Engineer: A tryptophan in one of the target's loops lies against the binder. The target is a PknH-like extracellular domain-containing protein from Asanoa: MRNQRRLQLATVGLAAVLTATGCTAAGPADAGGTGGGGGGGGMSAPVPSTSTAPATLPPLSARPVPDRAPTVIPVRAFMALPEEMRFGQIRVGTQFDRAVPPLCGGEFAAGRMAAATAAVVSAYQLRDEPSEGSLWPGVVYQTIRTYNGSGSAAFMRGLRADLASCTSFTRAGVPFRVRTAALSGVGDEALTIDLIQPQTDLPGNPIGGDQINRIVVIRVGDTVTILWDAPYENSSSKPAVVADFARRAVDTIHVWRS

The starting nanobody, numbered sequentially, is: QVQLVESGGGLVQAGGSLRLSCGASGTTFSIDIMGWYRQASGKQRELVASISDEGRTNYADSVKGRFTISRDNAKNTVYLQMNSLKPEDTAVYYCKALFIIDGEPSFYWGQGTQVTVSS

Here is the predicted structure of the unmutated complex.
């Protein structure tokens, strides 16, 4: 047990960060209530089971304004890696928001307020990494959360407020620094969060320098997506690669919601 | 507790073949990614080959065309077929497995199996 956990910490910074498992509420269950067609027994006035929407012509027919977020997030809503980068199978987890980074604590807790939440894990490989010699794939997590009303914007405001006081933490004996920056031109609003830890070799010995894992948090309408990049063993996120993930994530959400 | 057990190592003459196996026990979860690493005496551990649950593979340049990684998902077992062995292939061979359970990655290493290629 201990050696396996130590190897997890040494080989993937994600494992060290993830093993601090909060009992964060997983996304809402897909508990499907069967819609009950309640026929009222009796001579009472019929219960209008239809919406109370007025019978008048809606002046909004040219401008659909959905006021409810989706409660189911389909697989197609998640980014697809280009064929040349794809290495692993997509996994979907709705009960555990463990695909979000554990920072100082509570920054991503608003998942319980989401109308739906789901996450996938993808393994990826960069074809233009010839000098590394390491052929273990990178891992990227994508979480999607939908929110009713102004909930997605409220999540982004709360996250920025929480990050203002989260500049460092220690997880499983590893010291992390947290660097946050606004990210323009991505979705309706976005930010990056860099998790910075000392660079180590595979056994976990310091070898100088830093390892940086990049997170991108993006709001697209009522939807928030969180990308958490954990590249090859003991390597840092490449900004261009993460930017490509962010673009793909936004594009697939637009297609899904169109 | 998940355990990875390597087998199939041994002594072989140059030009010969060996087939390594690595089986996972102590879990009902499928392995998402498997890899073979090797460590020669006095050298750093290096990745030899990796395979995803979809069957995508990658190989170190030094073994391309000679080694083949494969897996049997029903048995949670990965194999490394090593052909045209050279003395430079002498090393302890380790398997490594990644399990992604409920969005949490867990890595496991085997204890290693010795491969010795005599000239």
């Amino acid at each position: 047990m201990r050696n396996q956990r130590r190897l997890q910490l040494a080989t993937v910074g994600l494992a060290a960060v993830l093993t601090a498992t909060g009992c964060t509420a997983a996304g809402p269950a897909d508990a499907g209530g069967t819609g009950g067609g309640g026929g009222g027994g009796g001579m009472s006035a019929p219960v209008p089971s239809t919406s109370t929407a007025p019978a008048t012509l809606p002046p909004l027919s040219a401008r659909p304004v959905p006021d409810r977020a989706p409660t189911v997030i389909p697989v197609r809503a998640f980014m697809a890696l280009p064929e040349e980068m794809r290495f692993g199978q997509i996994r979907v987890g709705t009960q555990f928001d463990r695909a979000v980074p554990p920072l100082c604590g509570g920054e991503f807790a608003a998942g319980r307020m989401a109308a739906a939440t789901a996450a996938v894990v993808s393994a990826y490989q960069l074809r233009d990494e010839p000098s590394e010699g390491s052929l273990w794939p990178g891992v990227v997590y994508q979480t999607i959360r939908t929110y009713n009303g102004s909930g997605s914007a409220a999540f982004m405001r709360g996250l920025r407020a929480d990050l203002a006081s989260c500049t460092s933490f220690t997880r499983a004996g590893v010291p992390f620094r947290v660097r946050t920056a606004a990210l323009s031109g991505v979705g309706d609003e976005a930010l990056t969060i860099d998790l910075i830890q000392p660079q180590t070799d595979l056994p976990g010995n310091p070898i100088g320098g830093d390892q940086i894992n990049r997170i991108v948090v993006i709001r697209v309408g009522d939807t928030v997506t969180i990308l958490w990049d954990a590249p090859y063993e003991n390597s840092s996120s490449k900004p261009a690669v993460v930017a490509d993930f962010a673009r793909r994530a936004v594009d697939t959400i637009h297609v899904w919601r169109s | 507790q998940v355990q990875l057990v390597e087998s199939g190592g041994g002594l072989v003459q140059a030009g010969g073949s060996l087939r390594l196996s690595c089986g996972a026990s102590g879990t009902t979860f499928s392995i998402d990614i498997m890899g073979w690493y090797r460590q020669a005496s006095g050298k750093q551990r290096e990745l030899v080959a990796s395979i995803s649950d979809e069957g995508r593979t990658n190989y170190a340049d030094s073994v391309k065309g000679r080694f083949t990684i494969s897996r049997d998902n029903a048995k949670n077992t990965v194999y490394l077929q090593m052909n045209s062995l050279k003395p430079e292939d002498t090393a302890v061979y380790y398997c490594k497995a990644l399990f992604i359970i409920d969005g949490e990655p867990s890595f496991y290493w085997g204890q290693g199996t010795q491969v010795t290629v005599s000239s």

What surrounds that tryptophan?

Analyst: The target's Trp136 meets the binder's Ile33, Tyr37, Leu47, Lys96, Leu98 and Phe107. All structures and outcomes here are computed, not measured, so real binding may differ.

Engineer: Does G103D, in CDR3, weaken the interaction?

Analyst: No, it is predicted to be essentially unaffected. Glycine only grazes the target's Arg98, Val121 and Tyr141. Aspartate rests against Gly93 in a shifted pose, but adds no polar bond. The start remains the working design.

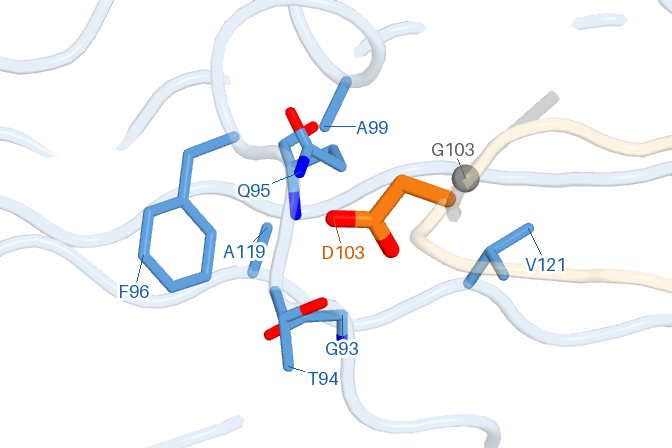
G103D near the target's Gly93 and Val121, with the old side chain gray, the new one orange and target residues blue. Only one of the repeated predictions is pictured each time, with dashes for its possible hydrogen bonds; a bond that most other predictions lack is treated as absent in the text.

Engineer: Is the P105S mutant, also in CDR3, worse at binding?

Analyst: No, it is predicted to be better, and becomes the working design. Proline lies against the target's Leu18 and Tyr141, whereas serine hydrogen-bonds to Tyr141, a plausible source of the gain. The pose also shifts, bringing framework Arg45 against the target's Leu202.

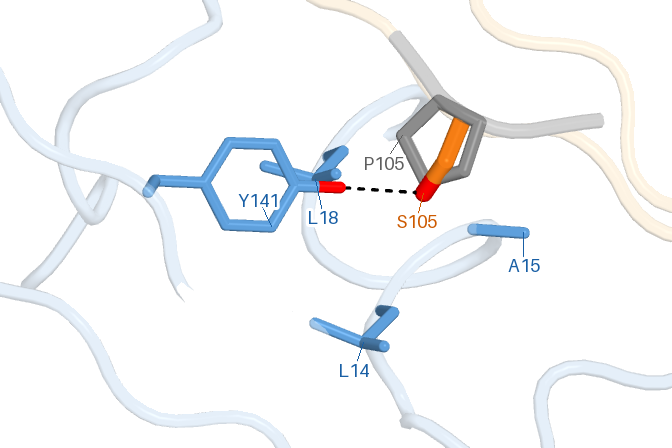
P105S with the target's Leu18 and Tyr141.

Engineer: Does E54H, in CDR2, disrupt association?

Analyst: Yes, severely in the model, so it is dropped. Glutamate forms a salt bridge with the target's Arg86 and touches Gly88. Histidine's ring may fit poorly there, but without a reliable pose the cause is uncertain.

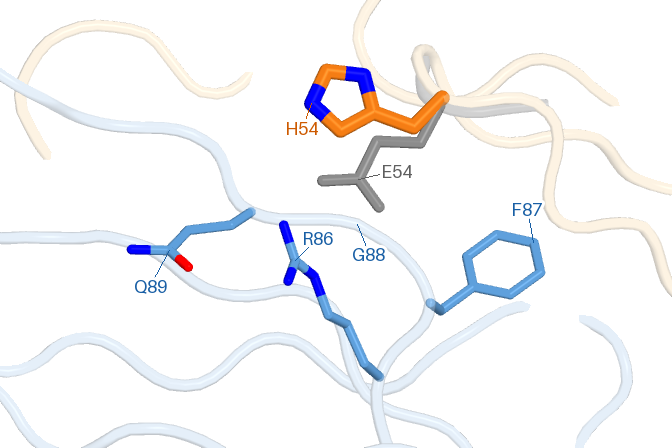
E54H overlaid on the earlier pose, beside the target's Arg86 and Gly88.

Engineer: Characterise the effect of D32R+N58T.

Analyst: Very unfavourable by prediction, and neither edit stays. Asp32 in CDR1 has no stable contact, while Asn58 in CDR2 hydrogen-bonds to the target's Gln125 and touches Leu135. Threonine might not reach Gln125, but the mutant has no dependable pose, and either edit could be responsible.

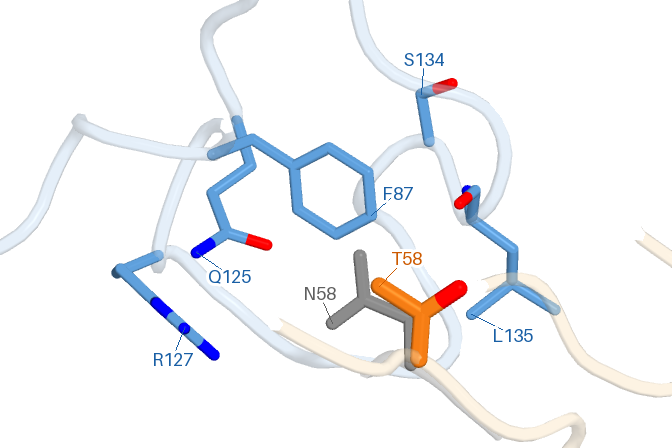
N58T overlaid on the earlier pose, near the target's Gln125 and Leu135.

Engineer: Does I33D, in CDR1, weaken the interaction?

Analyst: Yes, the expected weakening is large, and Ile33 stays. It nestles among the target's Phe87, Trp136 and Pro137. The mutant cannot be placed reliably, probably because burying a charge among these nonpolar rings is costly.

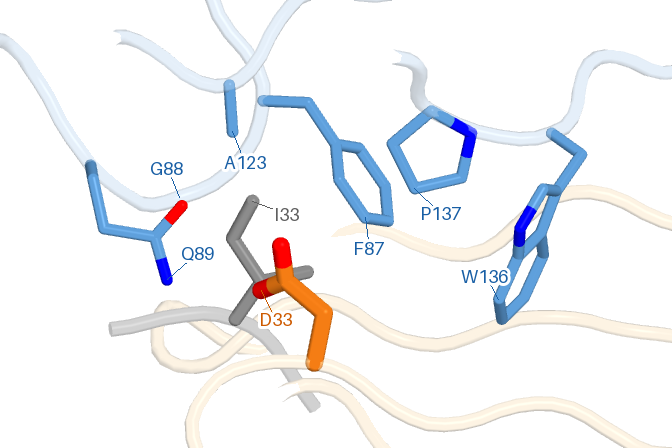
I33D among the target's Phe87, Trp136 and Pro137.

Engineer: Is S52Y+D53R, in CDR2, a worse binder?

Analyst: Yes, far worse in the prediction, and it is discarded. Ser52 touches the target's Phe87 and hydrogen-bonds to its backbone, while Asp53 skims Gly88 and Gln89. No trustworthy pose emerges. Tyrosine may crowd the loop, or arginine may repel the target's nearby Arg91.

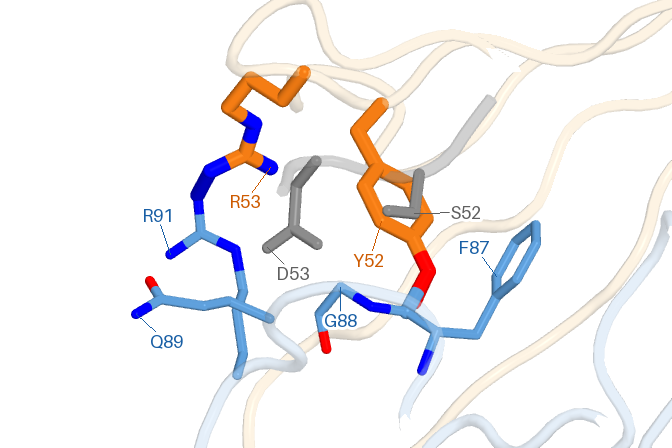
S52Y+D53R beside the target's Phe87, Gly88, Gln89 and Arg91.

Engineer: Does G103L disrupt association?

Analyst: No, association is predicted to improve, making this the working design. Where glycine hardly reaches the surface, leucine settles against the target's Gly93, Phe96, Ala119, Val120 and Val121 as the pose shifts. It likely buries a hydrophobic patch that aspartate cannot exploit.

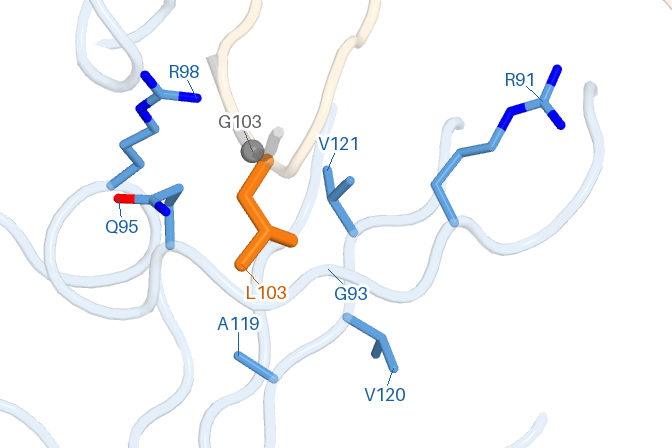
G103L with the target's Gly93, Ala119, Val120 and Val121.

Engineer: What is the effect of E54D+E104D?

Analyst: Favourable: modelled binding improves, and both edits join the working design. The shorter Asp54 touches the target's Gly88 but gives up the Arg86 salt bridge. In CDR3, Asp104 still touches the target's Arg98 but also loses its salt bridge. The pose shifts, and the contacts don't explain the gain. Losing the Arg86 bridge therefore seems insufficient to explain E54H.

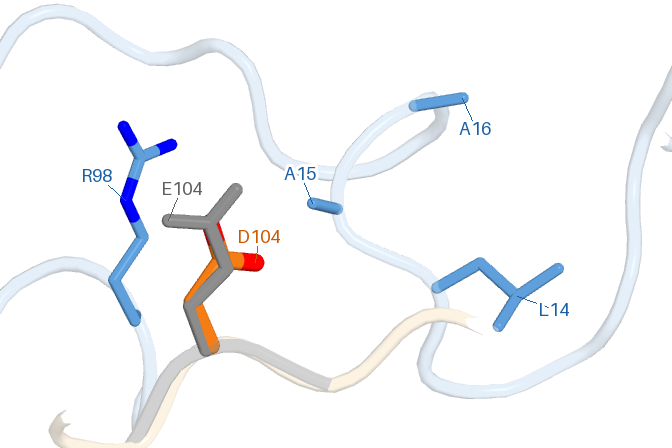
E104D near the target's Arg98.

Engineer: Does R56N+S105W weaken the interaction?

Analyst: Yes, greatly in the model, so neither is kept. Arg56 in CDR2 forms a salt bridge and a backbone hydrogen bond with the target's Glu83, and lies along Arg86 and Phe87. Asparagine retains only Phe87. Trp105 keeps the hydrogen bond to the target's Tyr141 and adds contact with Val121 and Val139, but the pose shifts. This pair alone cannot apportion the loss.

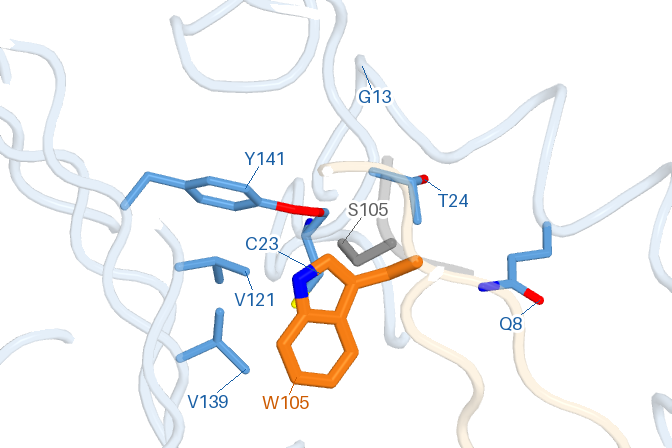
S105W with the target's Val121, Val139 and Tyr141.

Engineer: Is S52D+A97P worse at binding?

Analyst: Yes, it is predicted to be much worse, and is set aside. Ser52 touches the target's Phe87, and Ala97 in CDR3 brushes Trp136. The mutant has no credible pose. A charge beside Phe87 could be costly, or proline could distort the base of CDR3.

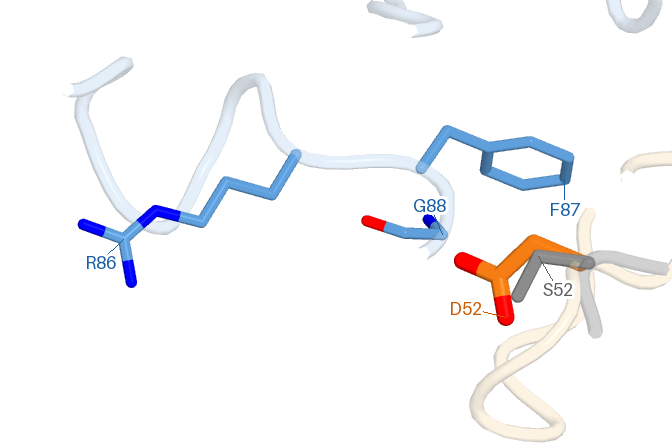
S52D overlaid on the earlier pose, beside the target's Phe87.

Engineer: Does L103Q+D104Q+S105P disrupt association?

Analyst: Yes, the computed disruption is large, and the working design stands. Gln103 hydrogen-bonds to the target's Ala119 backbone but loses Phe96 and Val120. Gln104 still touches the target's Arg98, while Pro105 meets Tyr141 without serine's hydrogen bond. The pose shifts, and undoing two earlier gains probably contributes.

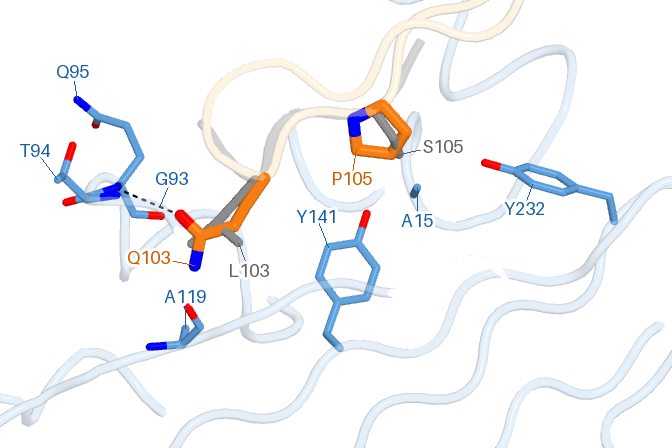
L103Q+S105P with the target's Gly93, Ala119 and Tyr141.

Engineer: Characterise S50T+S52N, in CDR2.

Analyst: Strongly unfavourable in the model, so both serines stay. Thr50 touches the target's Trp136 but loses serine's hydrogen bond to the Leu135 backbone. Asn52 keeps contact with the target's Phe87 and adds Gly88. As the pose shifts, the binder's Arg56 stops lying along Arg86 and Phe87, suggesting little room for extra bulk here.

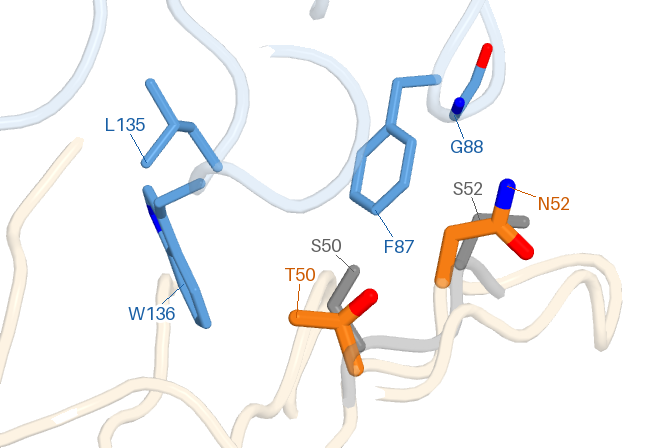
S50T+S52N with the target's Phe87, Gly88, Leu135 and Trp136.

Engineer: Does D102N, in CDR3, weaken the interaction?

Analyst: No, predicted binding is about the same, and the working design keeps aspartate. Both residues hydrogen-bond to the target's Thr94 and to the backbone of Thr94 and Gln95, though asparagine loses contact with Gly93. Hydrogen bonding seems to matter more here than charge.

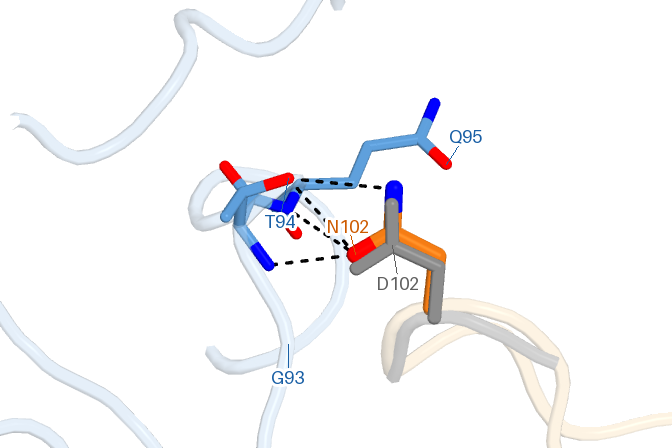
D102N with the target's Gly93, Thr94 and Gln95.

Engineer: Is S52M+K96Y+Y108L a worse binder?

Analyst: Yes, far worse as modelled, and none is adopted. Met52 still touches the target's Phe87. In CDR3, Leu108 meets the target's Gln4 where tyrosine skims Arg5, and Tyr96 forfeits lysine's Glu233 salt bridge and Trp136 contact. The binder's Ile33 also slips off Trp136 and Pro137. Disturbing this centre probably hurts, though no single edit can be blamed.

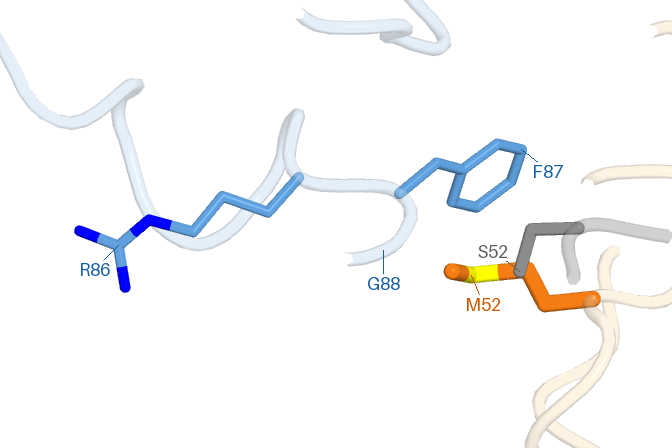
S52M beside the target's Arg86, Phe87 and Gly88.

Engineer: Does R56N alone disrupt association?

Analyst: Yes, predicted association suffers, so Arg56 stays. Asparagine keeps the target's Phe87 but loses Glu83 and Arg86, presumably lacking the reach and charge. The loss is smaller than with R56N+S105W, suggesting that tryptophan adds harm despite its extra contacts.

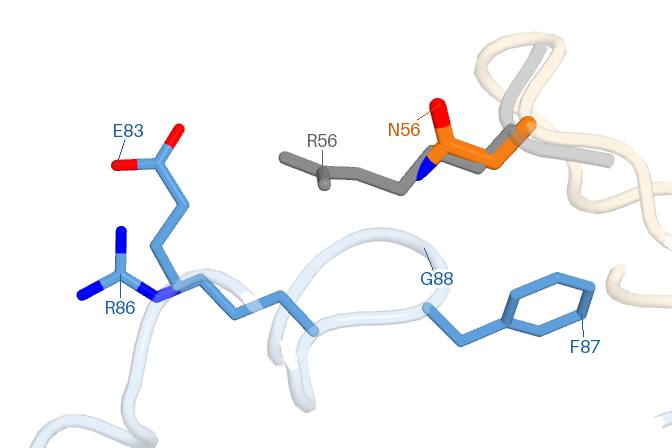
R56N with the target's Glu83, Arg86 and Phe87.

Engineer: What is the effect of D53I+F99L+D102N?

Analyst: Favourable: computed binding improves, and all three are carried forward. Ile53 rests against the target's Gln89, giving up aspartate's hydrogen bond to that backbone and its Arg91 salt bridge. Position 99 in CDR3 makes no lasting contact either way, and Asn102 preserves its hydrogen bonds. The binder's Ser50 now touches Trp136, and its Asp54 hydrogen-bonds to the Gly88 backbone. As D102N alone is neutral, the gain probably involves the other edits.

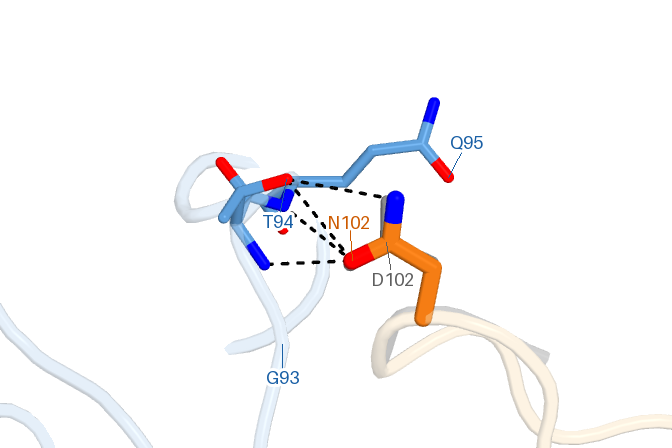
D102N with the target's Thr94 and Gln95.

Engineer: Which design is best overall?

Analyst: That last mutant, predicted to bind far better than the start, with a confidently modelled interface. It carries D53I+E54D+F99L+D102N+G103L+E104D+P105S: QVQLVESGGGLVQAGGSLRLSCGASGTTFSIDIMGWYRQASGKQRELVASISIDGRTNYADSVKGRFTISRDNAKNTVYLQMNSLKPEDTAVYYCKALLIINLDSSFYWGQGTQVTVSS

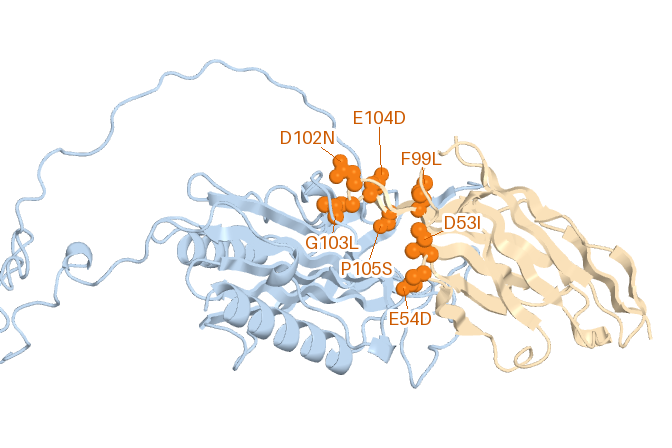
The final complex, with the target pale blue, the binder pale orange and side chains differing from the start as orange spheres.

Engineer: So what does this target want from a binder?

Analyst: The predictions favour hydrophobic cover for the target's Phe87, Trp136 and Pro137, notably from Ile33, with Tyr37 and Leu47 also against Trp136. Arg56 pairs with the target's Glu83, and Lys96 with Glu233, although the lysine is never changed alone.

In CDR3, they favour aspartate or asparagine at 102 for the target's Thr94 and Gln95, leucine at 103 for the patch around Phe96 and Val120, and a small hydrogen-bonding residue at 105 for Tyr141. In the final model, Asp104 also forms a salt bridge with the target's Arg98.

They argue against aspartate at 33, histidine at 54, asparagine at 56 and probably bulk at 105. Serine looks safest at 52, though every replacement there comes with other edits. Extra contacts or salt bridges alone do not guarantee better predicted binding.